The target was a SAM-dependent methyltransferase from Actinomycetes.

Target sequence: MDDDGPRGWGAPLHSAVLDVAAVGPGTRLLDLGCGTGRLARAAVDRGAAVTGVDLDADAVAQAAADVPGATFAVRHAQDPPPGPFDVVTAVQLLMHVADPVAVLRRAGRVGGVVVATVWGRDAECDLRVLQEALAARRPGRGPAVSEPARLRAMAERAGLAVERLDEVLVPFSYADEDELLQPLLATPVGRAAARRADPEGLRSTVLETLEPYRTGDGGYRLENLFRVLVARPA

Starting nanobody, numbered sequentially along the chain: EVQLVESGGGLVQPGGSLRLSCAASGYTISNYAMGWYRQAPGKGREFVAAIIWDGDTVYADSVKGRFTISRDNSKNTVYLQMNSLRAEDTAVYYCAALGLYYDLPGYWGQGTQVTVSS

Backbone model:
């Protein structure tokens, strides 16, 4: 499974980010929390001069190998390299940092525009049914950054003027139940769920829950909303 | 602001016991799965134990019967009681919030060292 979803799931989200920031030839882009470089690769393909940073040294090494047109370093998102950058991106990062306001503030100090993405609310993401079935989190409890008013308030507290707060629907498509189930059941939460039920019973329960999302070819399609924040130094 | 702070590590003889604590702030642990991982020198982090928001638990095979994960929601704290410690339990132990589709792995505590040595 590719990060938090099926292989290639992030491409529509990355396109939306690069489109709203008008990333193109000569754009100086800083990718905060770059992971293995998927957004950075897409930005390089559009002609941007890309710098990526992440705390995970293995991910950074992979990014450098996969995206030789960009520069990568092991670095905290709260300690970005000096600018100036035209665009600073924080794709799927703010829900994973101690102080999202500090990250946004630092991003605004080195870049002309900050673009961040987060998951939508649980009710806006079909994947909620899996979180509930595997007891990953209490039903109805999502991160604060997924609330539009709270995300906007965080950006404003960071000294940014919010230009846009868009919604992007991103499908998670699985070719069959094994592509969906195997990565989920390998997680600690998935293993806990398998321990509570016999494996066949858990499989049946999850697949019954997913029946509304079944496609005609025997696969599954889950629609998930993401928020795209575009903000500028005020 | 979210913090996870581990404590309770130390030096102990084989067969001894330790109790680790993970105090959370800015983060309500009763809404999530919480876990313990450990990392020995030169190795990757490995799963030790988890407690689900509804109270169910899971353990790595290597610690079953010796370790007990628990939590106190009123103190927003997760515990790992480690009994019958062995040299191979020597590691830095990390507390983490566990999620299905976005692990909150940006939230590992600083770790607490456990050393089991004669």
């Amino acid at each position: 499974m590719d990060d938090d979803g099926p292989r290639g799931w992030g491409a529509p989200l990355h396109s939306a980010v690069l489109d709203v920031a008008a990333v193109g030839p000569g754009t100086r882009l800083l990718d905060l929390g770059c992971g293995t470089g998927r957004l950075a690769r897409a930005a390089v393909d559009r002609g941007a001069a890309v710098t990526g940073v992440d705390l995970d040294a293995d991910a950074v090494a992979q990014a450098a190998a996969d995206v030789p047109g960009a520069t990568f370093a092991v670095r905290h998102a709260q300690d970005p390299p000096p600018g100036p950058f035209d665009v600073v991106t924080a794709v799927q990062l703010l829900m994973h940092v101690a102080d999202p306001v500090a990250v946004l503030r630092r991003a605004g100090r080195v870049g002309g525009v900050v673009v961040a993405t987060v998951w939508g609310r649980d009710a806006e993401c079909d994947l909620r049914v899996l979180q509930e079935a595997l007891a990953a989190r209490r039903p109805g409890r999502g991160p604060a950054v997924s609330e539009p008013a709270r995300l906007r308030a965080m950006a404003e507290r960071a000294g940014l003027a919010v230009e846009r707060l868009d919604e992007v629907l991103v499908p998670f498509s699985y070719a069959d139940e094994d592509e969906l189930l195997q990565p989920l059941l390998a997680t600690p939460v998935g293993r806990a769920a398998a321990r509570r039920a016999d494996p066949e019973g858990l499989r049946s329960t999850v697949l019954e829950t997913l029946e509304p999302y079944r496609t005609g070819d025997g696969g599954y399609r889950l629609e998930n909303l993401f928020r795209v924040l575009v903000a500028r130094p005020a | 602001e979210v913090q996870l702070v581990e404590s309770g590590g130390g030096l102990v003889q084989p067969g001894g016991s330790l109790r680790l604590s993970c105090a959370a702030s800015g983060y309500t642990i009763s809404n999530y799965a919480m876990g313990w991982y450990r990392q020995a020198p030169g190795k990757g982090r490995e799963f030790v134990a988890a407690i689900i928001w509804d109270g169910d638990t899971v353990y790595a095979d290597s610690v079953k019967g010796r370790f007990t994960i628990s939590r106190d929601n009123s103190k927003n704290t997760v515990y790992l009681q480690m009994n019958s410690l062995r040299a191979e339990d020597t590691a830095v132990y990390y507390c983490a919030a566990l999620g299905l589709y976005y692990d909150l792995p940006g939230y590992w505590g600083q770790g607490t060292q456990v050393t089991v040595s004669s």

All structures and binding effects here were predicted by computation, not measured.

Binder Tyr101→Asn had essentially no predicted effect on binding, so the starting design was kept. In CDR3, the tyrosine had rested against target Trp119, Leu127, Leu130, Gln131 and Leu184, whereas asparagine only grazed Trp119 and Gln131. The binder shifted and its Asp54 gained a salt bridge to target Arg196, which may have offset the loss.

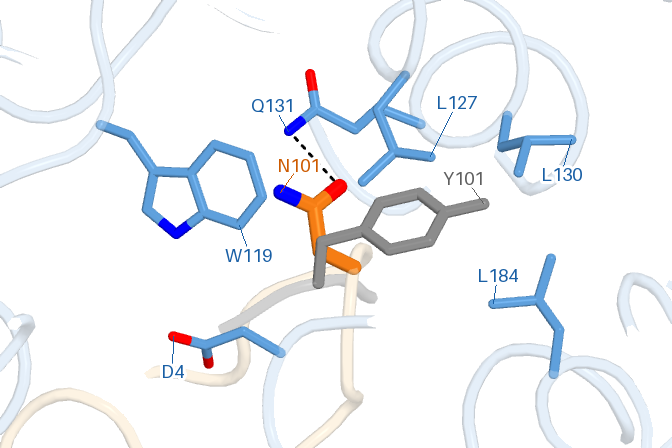
Tyr101→Asn, with the old side chain in gray, the new one in orange, and target residues including Trp119, Leu127 and Gln131 in blue. In every panel, a dashed line is a polar contact in that particular model; the description keeps to bonds found in a majority of the models.

For Ile52→His + Asp56→Gly in CDR2, the model expected binding to fall. The isoleucine had lain against target Ala135 and Ala192, and the aspartate had formed a salt bridge with target Arg196. The variant could not be placed reliably, so losing either the nonpolar fit or the charge pair was only a possible cause.

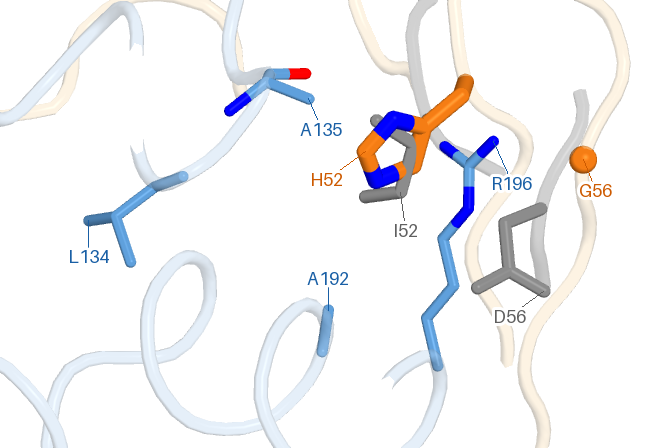
Ile52→His + Asp56→Gly, with target Ala135, Ala192 and Arg196.

The predicted difference in binding for Leu98→Thr was negligible, and the change was dropped. This CDR3 leucine had touched target Pro188. With no dependable structure for the variant, the contacts could not explain why a smaller, more polar residue was tolerated.

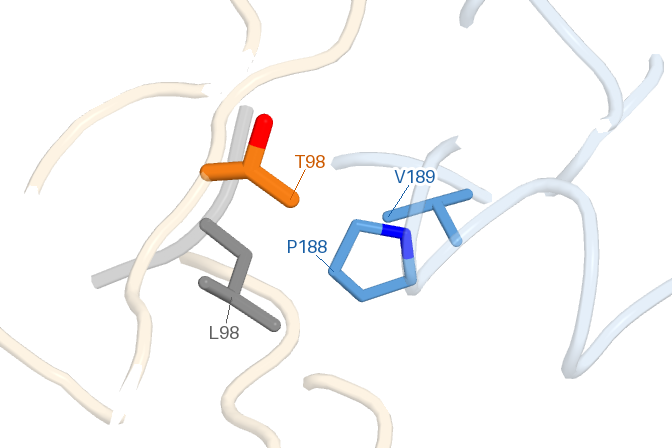
Leu98→Thr, with target Pro188 and Val189.

Trp53→Tyr left predicted binding about level with the starting design and was not kept. The smaller CDR2 ring still met target Ala135, Arg137 and Arg138, but lost Pro139 and the hydrogen bond to the Ala135 backbone. Those extra tryptophan contacts therefore seemed to contribute little.

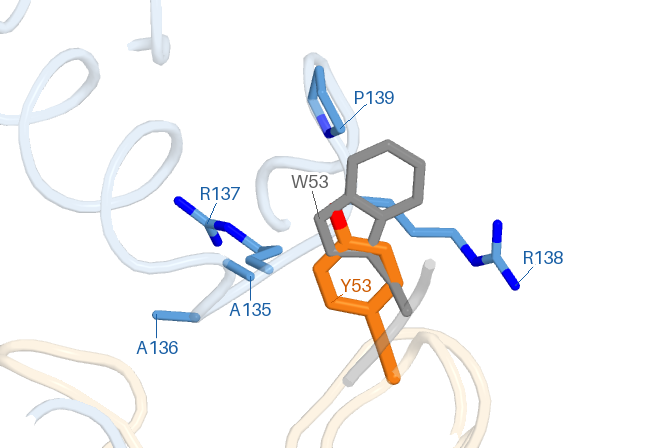
Trp53→Tyr, with the target loop from Ala135 to Pro139.

For Tyr101→Glu, the model expected binding to hold, and the starting design again stayed. Glutamate left the largely nonpolar patch around target Leu127 and Leu130, as a charged group might, and touched target Asp4 instead. Together with the asparagine variant, this suggested that the ring at binder position 101 was dispensable in the starting design.

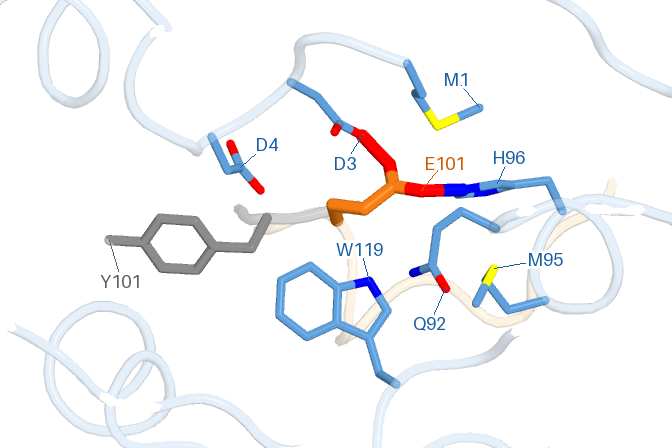
Tyr101→Glu, with target Asp4, His96 and Trp119.

The predicted result of Trp53→Ile + Leu104→Phe was a large increase in binding, making this the best design so far. In a shifted pose, binder Ile53 made a backbone-to-backbone hydrogen bond with target Ala135 and lay along the loop through Arg138. In CDR3, Phe104 met target Pro143, where leucine had only brushed target His96. Binder Tyr32 also gained a hydrogen bond to the backbone of target Arg141. A closer fit to this loop may explain the gain, but neither change was tested alone.

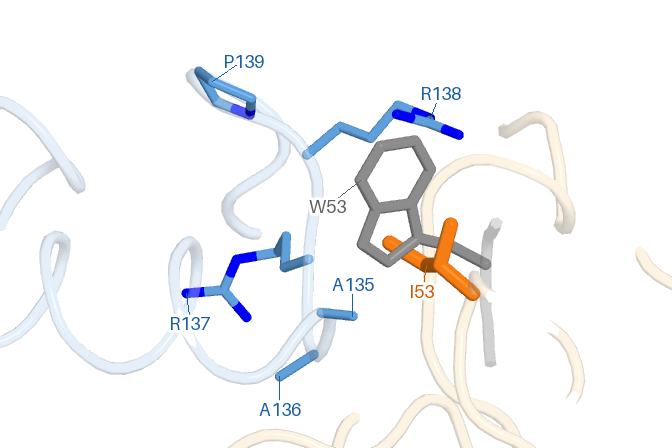
Trp53→Ile, with target Ala135, Ala136, Arg137 and Arg138.

Leu100→Ile + Asp103→Phe + Gly106→Tyr greatly weakened predicted binding and was discarded. Binder Phe103 took over target Leu184 and Val189, formerly partners of binder Leu100, while Ile100 moved to target Asp122 and Arg128. Binder Tyr106 reached target Pro143, but in the altered pose binder Asn31 lost its backbone pairing with target Arg138. The new phenylalanine may have competed for the nonpolar patch and pulled the interface out of register.

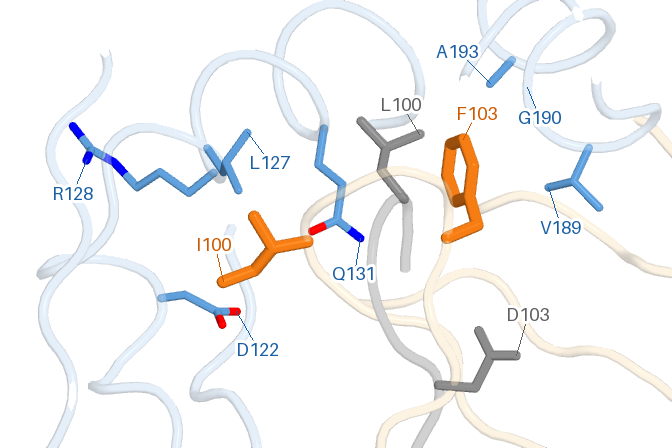
Leu100→Ile + Asp103→Phe, with the old binder laid onto the new pose beside target Asp122, Arg128 and Val189.

For Ile53→Trp + Tyr101→Phe + Gly106→Ala, the model expected binding to fall sharply. The restored tryptophan lacked isoleucine's backbone bond to target Ala135. Binder Phe101 traded target Leu127 for Pro183 and Leu184, and binder Ala106 found no stable partner. The binder moved and its Tyr32 let go of target Arg141, so a looser hold on that loop was a plausible cause.

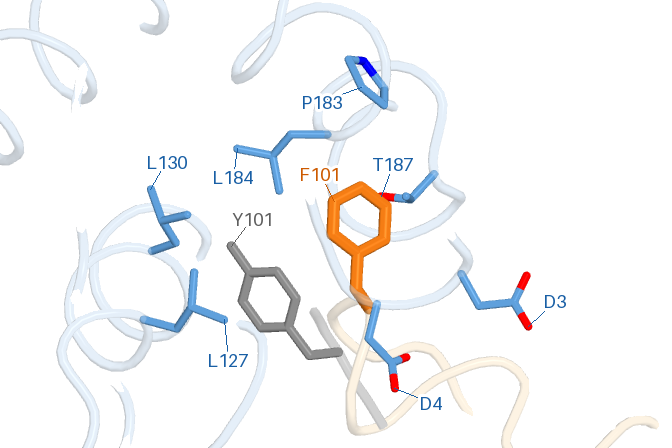
Tyr101→Phe, with target Asp4, Leu127, Pro183 and Leu184.

The computed effect of Tyr32→Trp + Ile53→Thr + Leu100→His was a large decrease in binding. Binder Thr53 preserved the backbone pairing with target Ala135, but Trp32 in CDR1 lost the hydrogen bond to target Arg141. Binder His100 bonded to target Trp119 and abandoned leucine's partners Leu130, Gln131, Leu134, Leu184 and Val189. A polar ring probably suited that greasy surface poorly, although its share of the loss was not isolated.

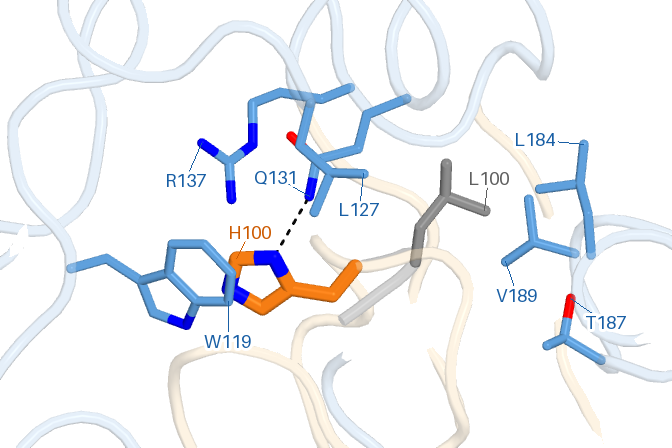
Leu100→His, with target Trp119, Gln131, Leu184 and Val189.

Leu100→Ile + Pro105→His + Gly106→Tyr improved predicted binding and joined Ile53 and Phe104 in the best design so far. Binder Ile100 kept leucine's partners, added target Leu127, and used its backbone to hydrogen-bond with target Gln131 and Thr187. Where glycine had hardly reached the target, binder Tyr106 settled against target Trp119, Arg137 and Pro143 and hydrogen-bonded to Arg137. Binder His105, like the proline, made only glancing contact. The same isoleucine and tyrosine had fared badly alongside Asp103→Phe, so their value apparently depended on the rest of CDR3.

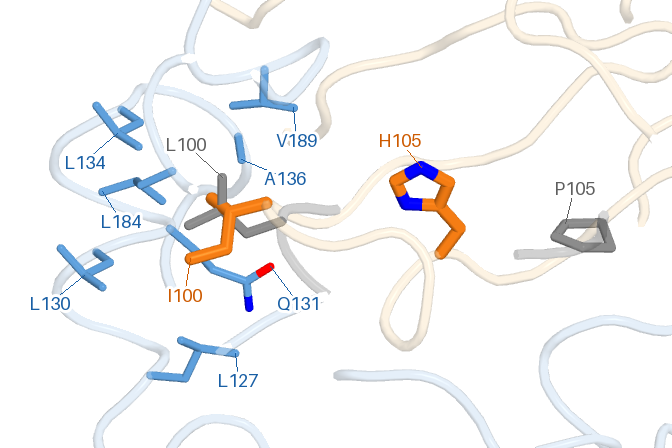
Leu100→Ile + Pro105→His, with target Leu127, Leu130, Leu134 and Leu184.

For Leu98→Arg, the model expected binding to drop steeply. The leucine had sat just within reach of target Ala136, Arg137 and Val189, and the variant gave no trustworthy pose. Since threonine had been tolerated earlier, the trouble may have been arginine's length or its positive charge near target Arg137.

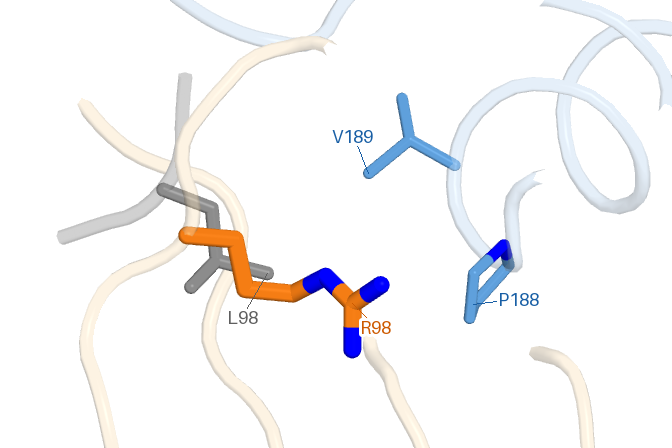
Leu98→Arg, with target Pro188 and Val189.

The prediction for Asp54→Ile + Tyr106→Arg was a decrease in binding. Binder Ile54 gained contact with target Ala135 and Arg196. However, the pose moved, and binder Arg106 formed a salt bridge with the target's Asp56 in place of tyrosine's contacts with target Trp119, Arg137 and Pro143. Losing that well-seated ring probably outweighed the gains.

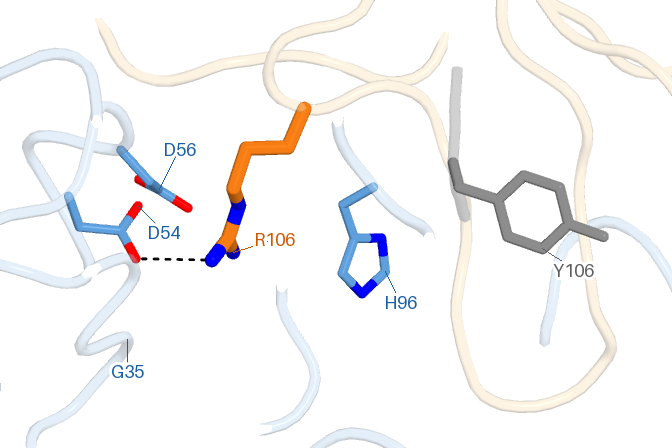
Tyr106→Arg, with the old binder laid onto the new pose beside the target's Asp54, Asp56 and His96.

Ile53→Trp + Val58→Ile + Gly99→Ser weakened modelled binding by a wide margin. Tryptophan again gave up the backbone-to-backbone bond with target Ala135. Binder Ile58 slid from target Pro188 and Arg191 toward Arg195 and Arg196, and binder Ser99 made no lasting contact. In the shifted pose, binder Ile100 also lost target Leu127 and its bond to Gln131. Both returns to Trp53 thus accompanied large losses, though always with other changes.

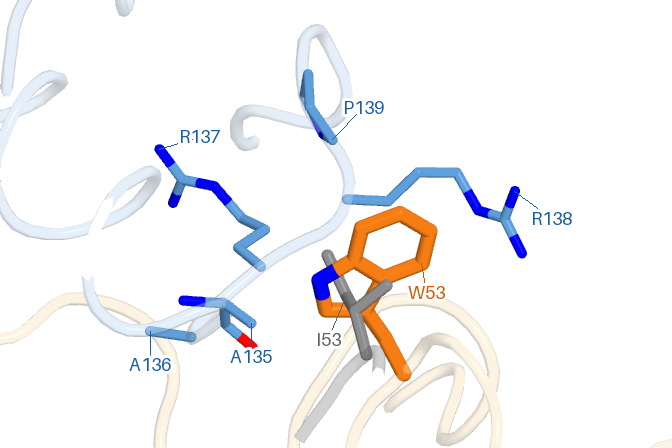
Ile53→Trp, with target Ala135, Arg137, Arg138 and Pro139.

For Asp54→Trp, the model expected binding to rise, and the change was carried forward. The CDR2 aspartate had scarcely met target Ala135, while tryptophan covered Ala135, Ala193 and Arg196 and hydrogen-bonded through its backbone to Arg196. As the only change, it earned the credit. Its broad ring likely suited the alanine methyl groups and the long arginine side chain.

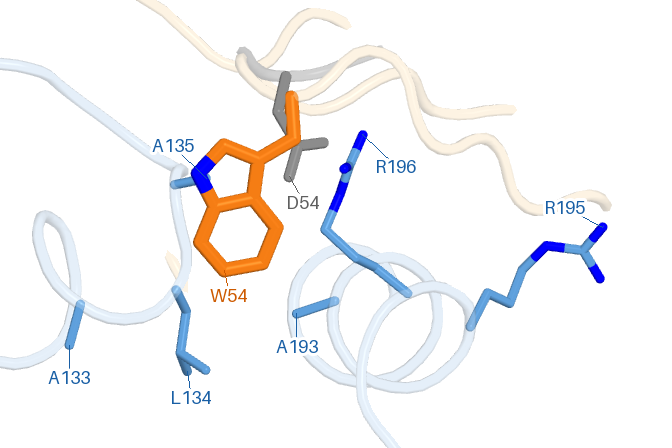
Asp54→Trp, with target Ala135, Ala193 and Arg196.

The computed difference in binding for Ile100→Leu + Phe104→Leu was close to none, so neither was adopted. Binder Leu100 occupied much the same nonpolar patch as isoleucine. Binder Leu104 lost target Leu127 and Phe172 but kept Trp119 and its backbone bond to Arg137, suggesting that a smaller hydrophobic residue could serve there.

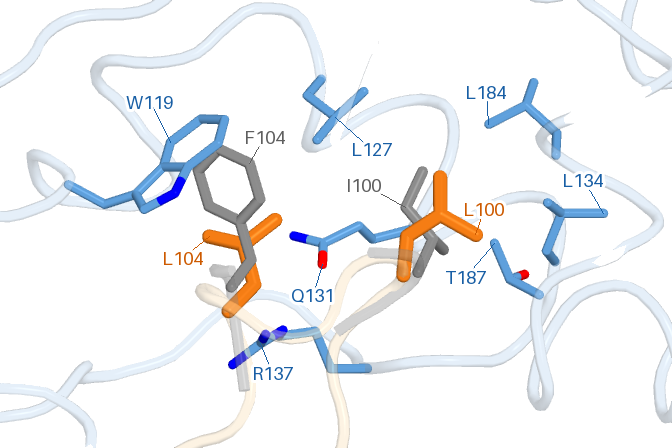
Ile100→Leu + Phe104→Leu, with target Trp119, Leu127, Arg137 and Leu184.

The best design overall carried Trp53→Ile + Asp54→Trp + Leu100→Ile + Leu104→Phe + Pro105→His + Gly106→Tyr. It was predicted to bind far better than the starting nanobody, with a confidently modelled interface.

Final sequence: EVQLVESGGGLVQPGGSLRLSCAASGYTISNYAMGWYRQAPGKGREFVAAIIIWGDTVYADSVKGRFTISRDNSKNTVYLQMNSLRAEDTAVYYCAALGIYYDFHYYWGQGTQVTVSS

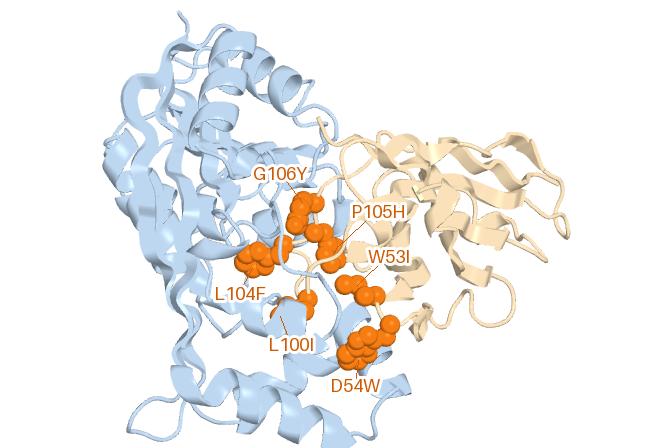
The final complex, with the target in pale blue, the binder in pale orange and the side chains that differ from the start as orange spheres.

The predictions favored a binder that paired its backbone with the target's Ala135–Arg138 loop through Asn31, Ala33 and Ile53, with Tyr32 bonding to target Arg141. Beside these, they favored tryptophan at binder position 54 against target Ala193 and Arg196, with binder Asp56 retained for its salt bridge. In CDR3, the preferred designs had isoleucine or leucine at 100 for the target's leucine-rich patch, a hydrophobic residue at 104 against target Trp119, and tyrosine at 106 against target Arg137 and Pro143.

The clearest thing to avoid was arginine at binder position 98. Histidine at 52 or 100, glycine at 56, phenylalanine at 103, arginine at 106 and a return to tryptophan at 53 also accompanied weaker predicted binding, but only in combinations that left their individual effects uncertain.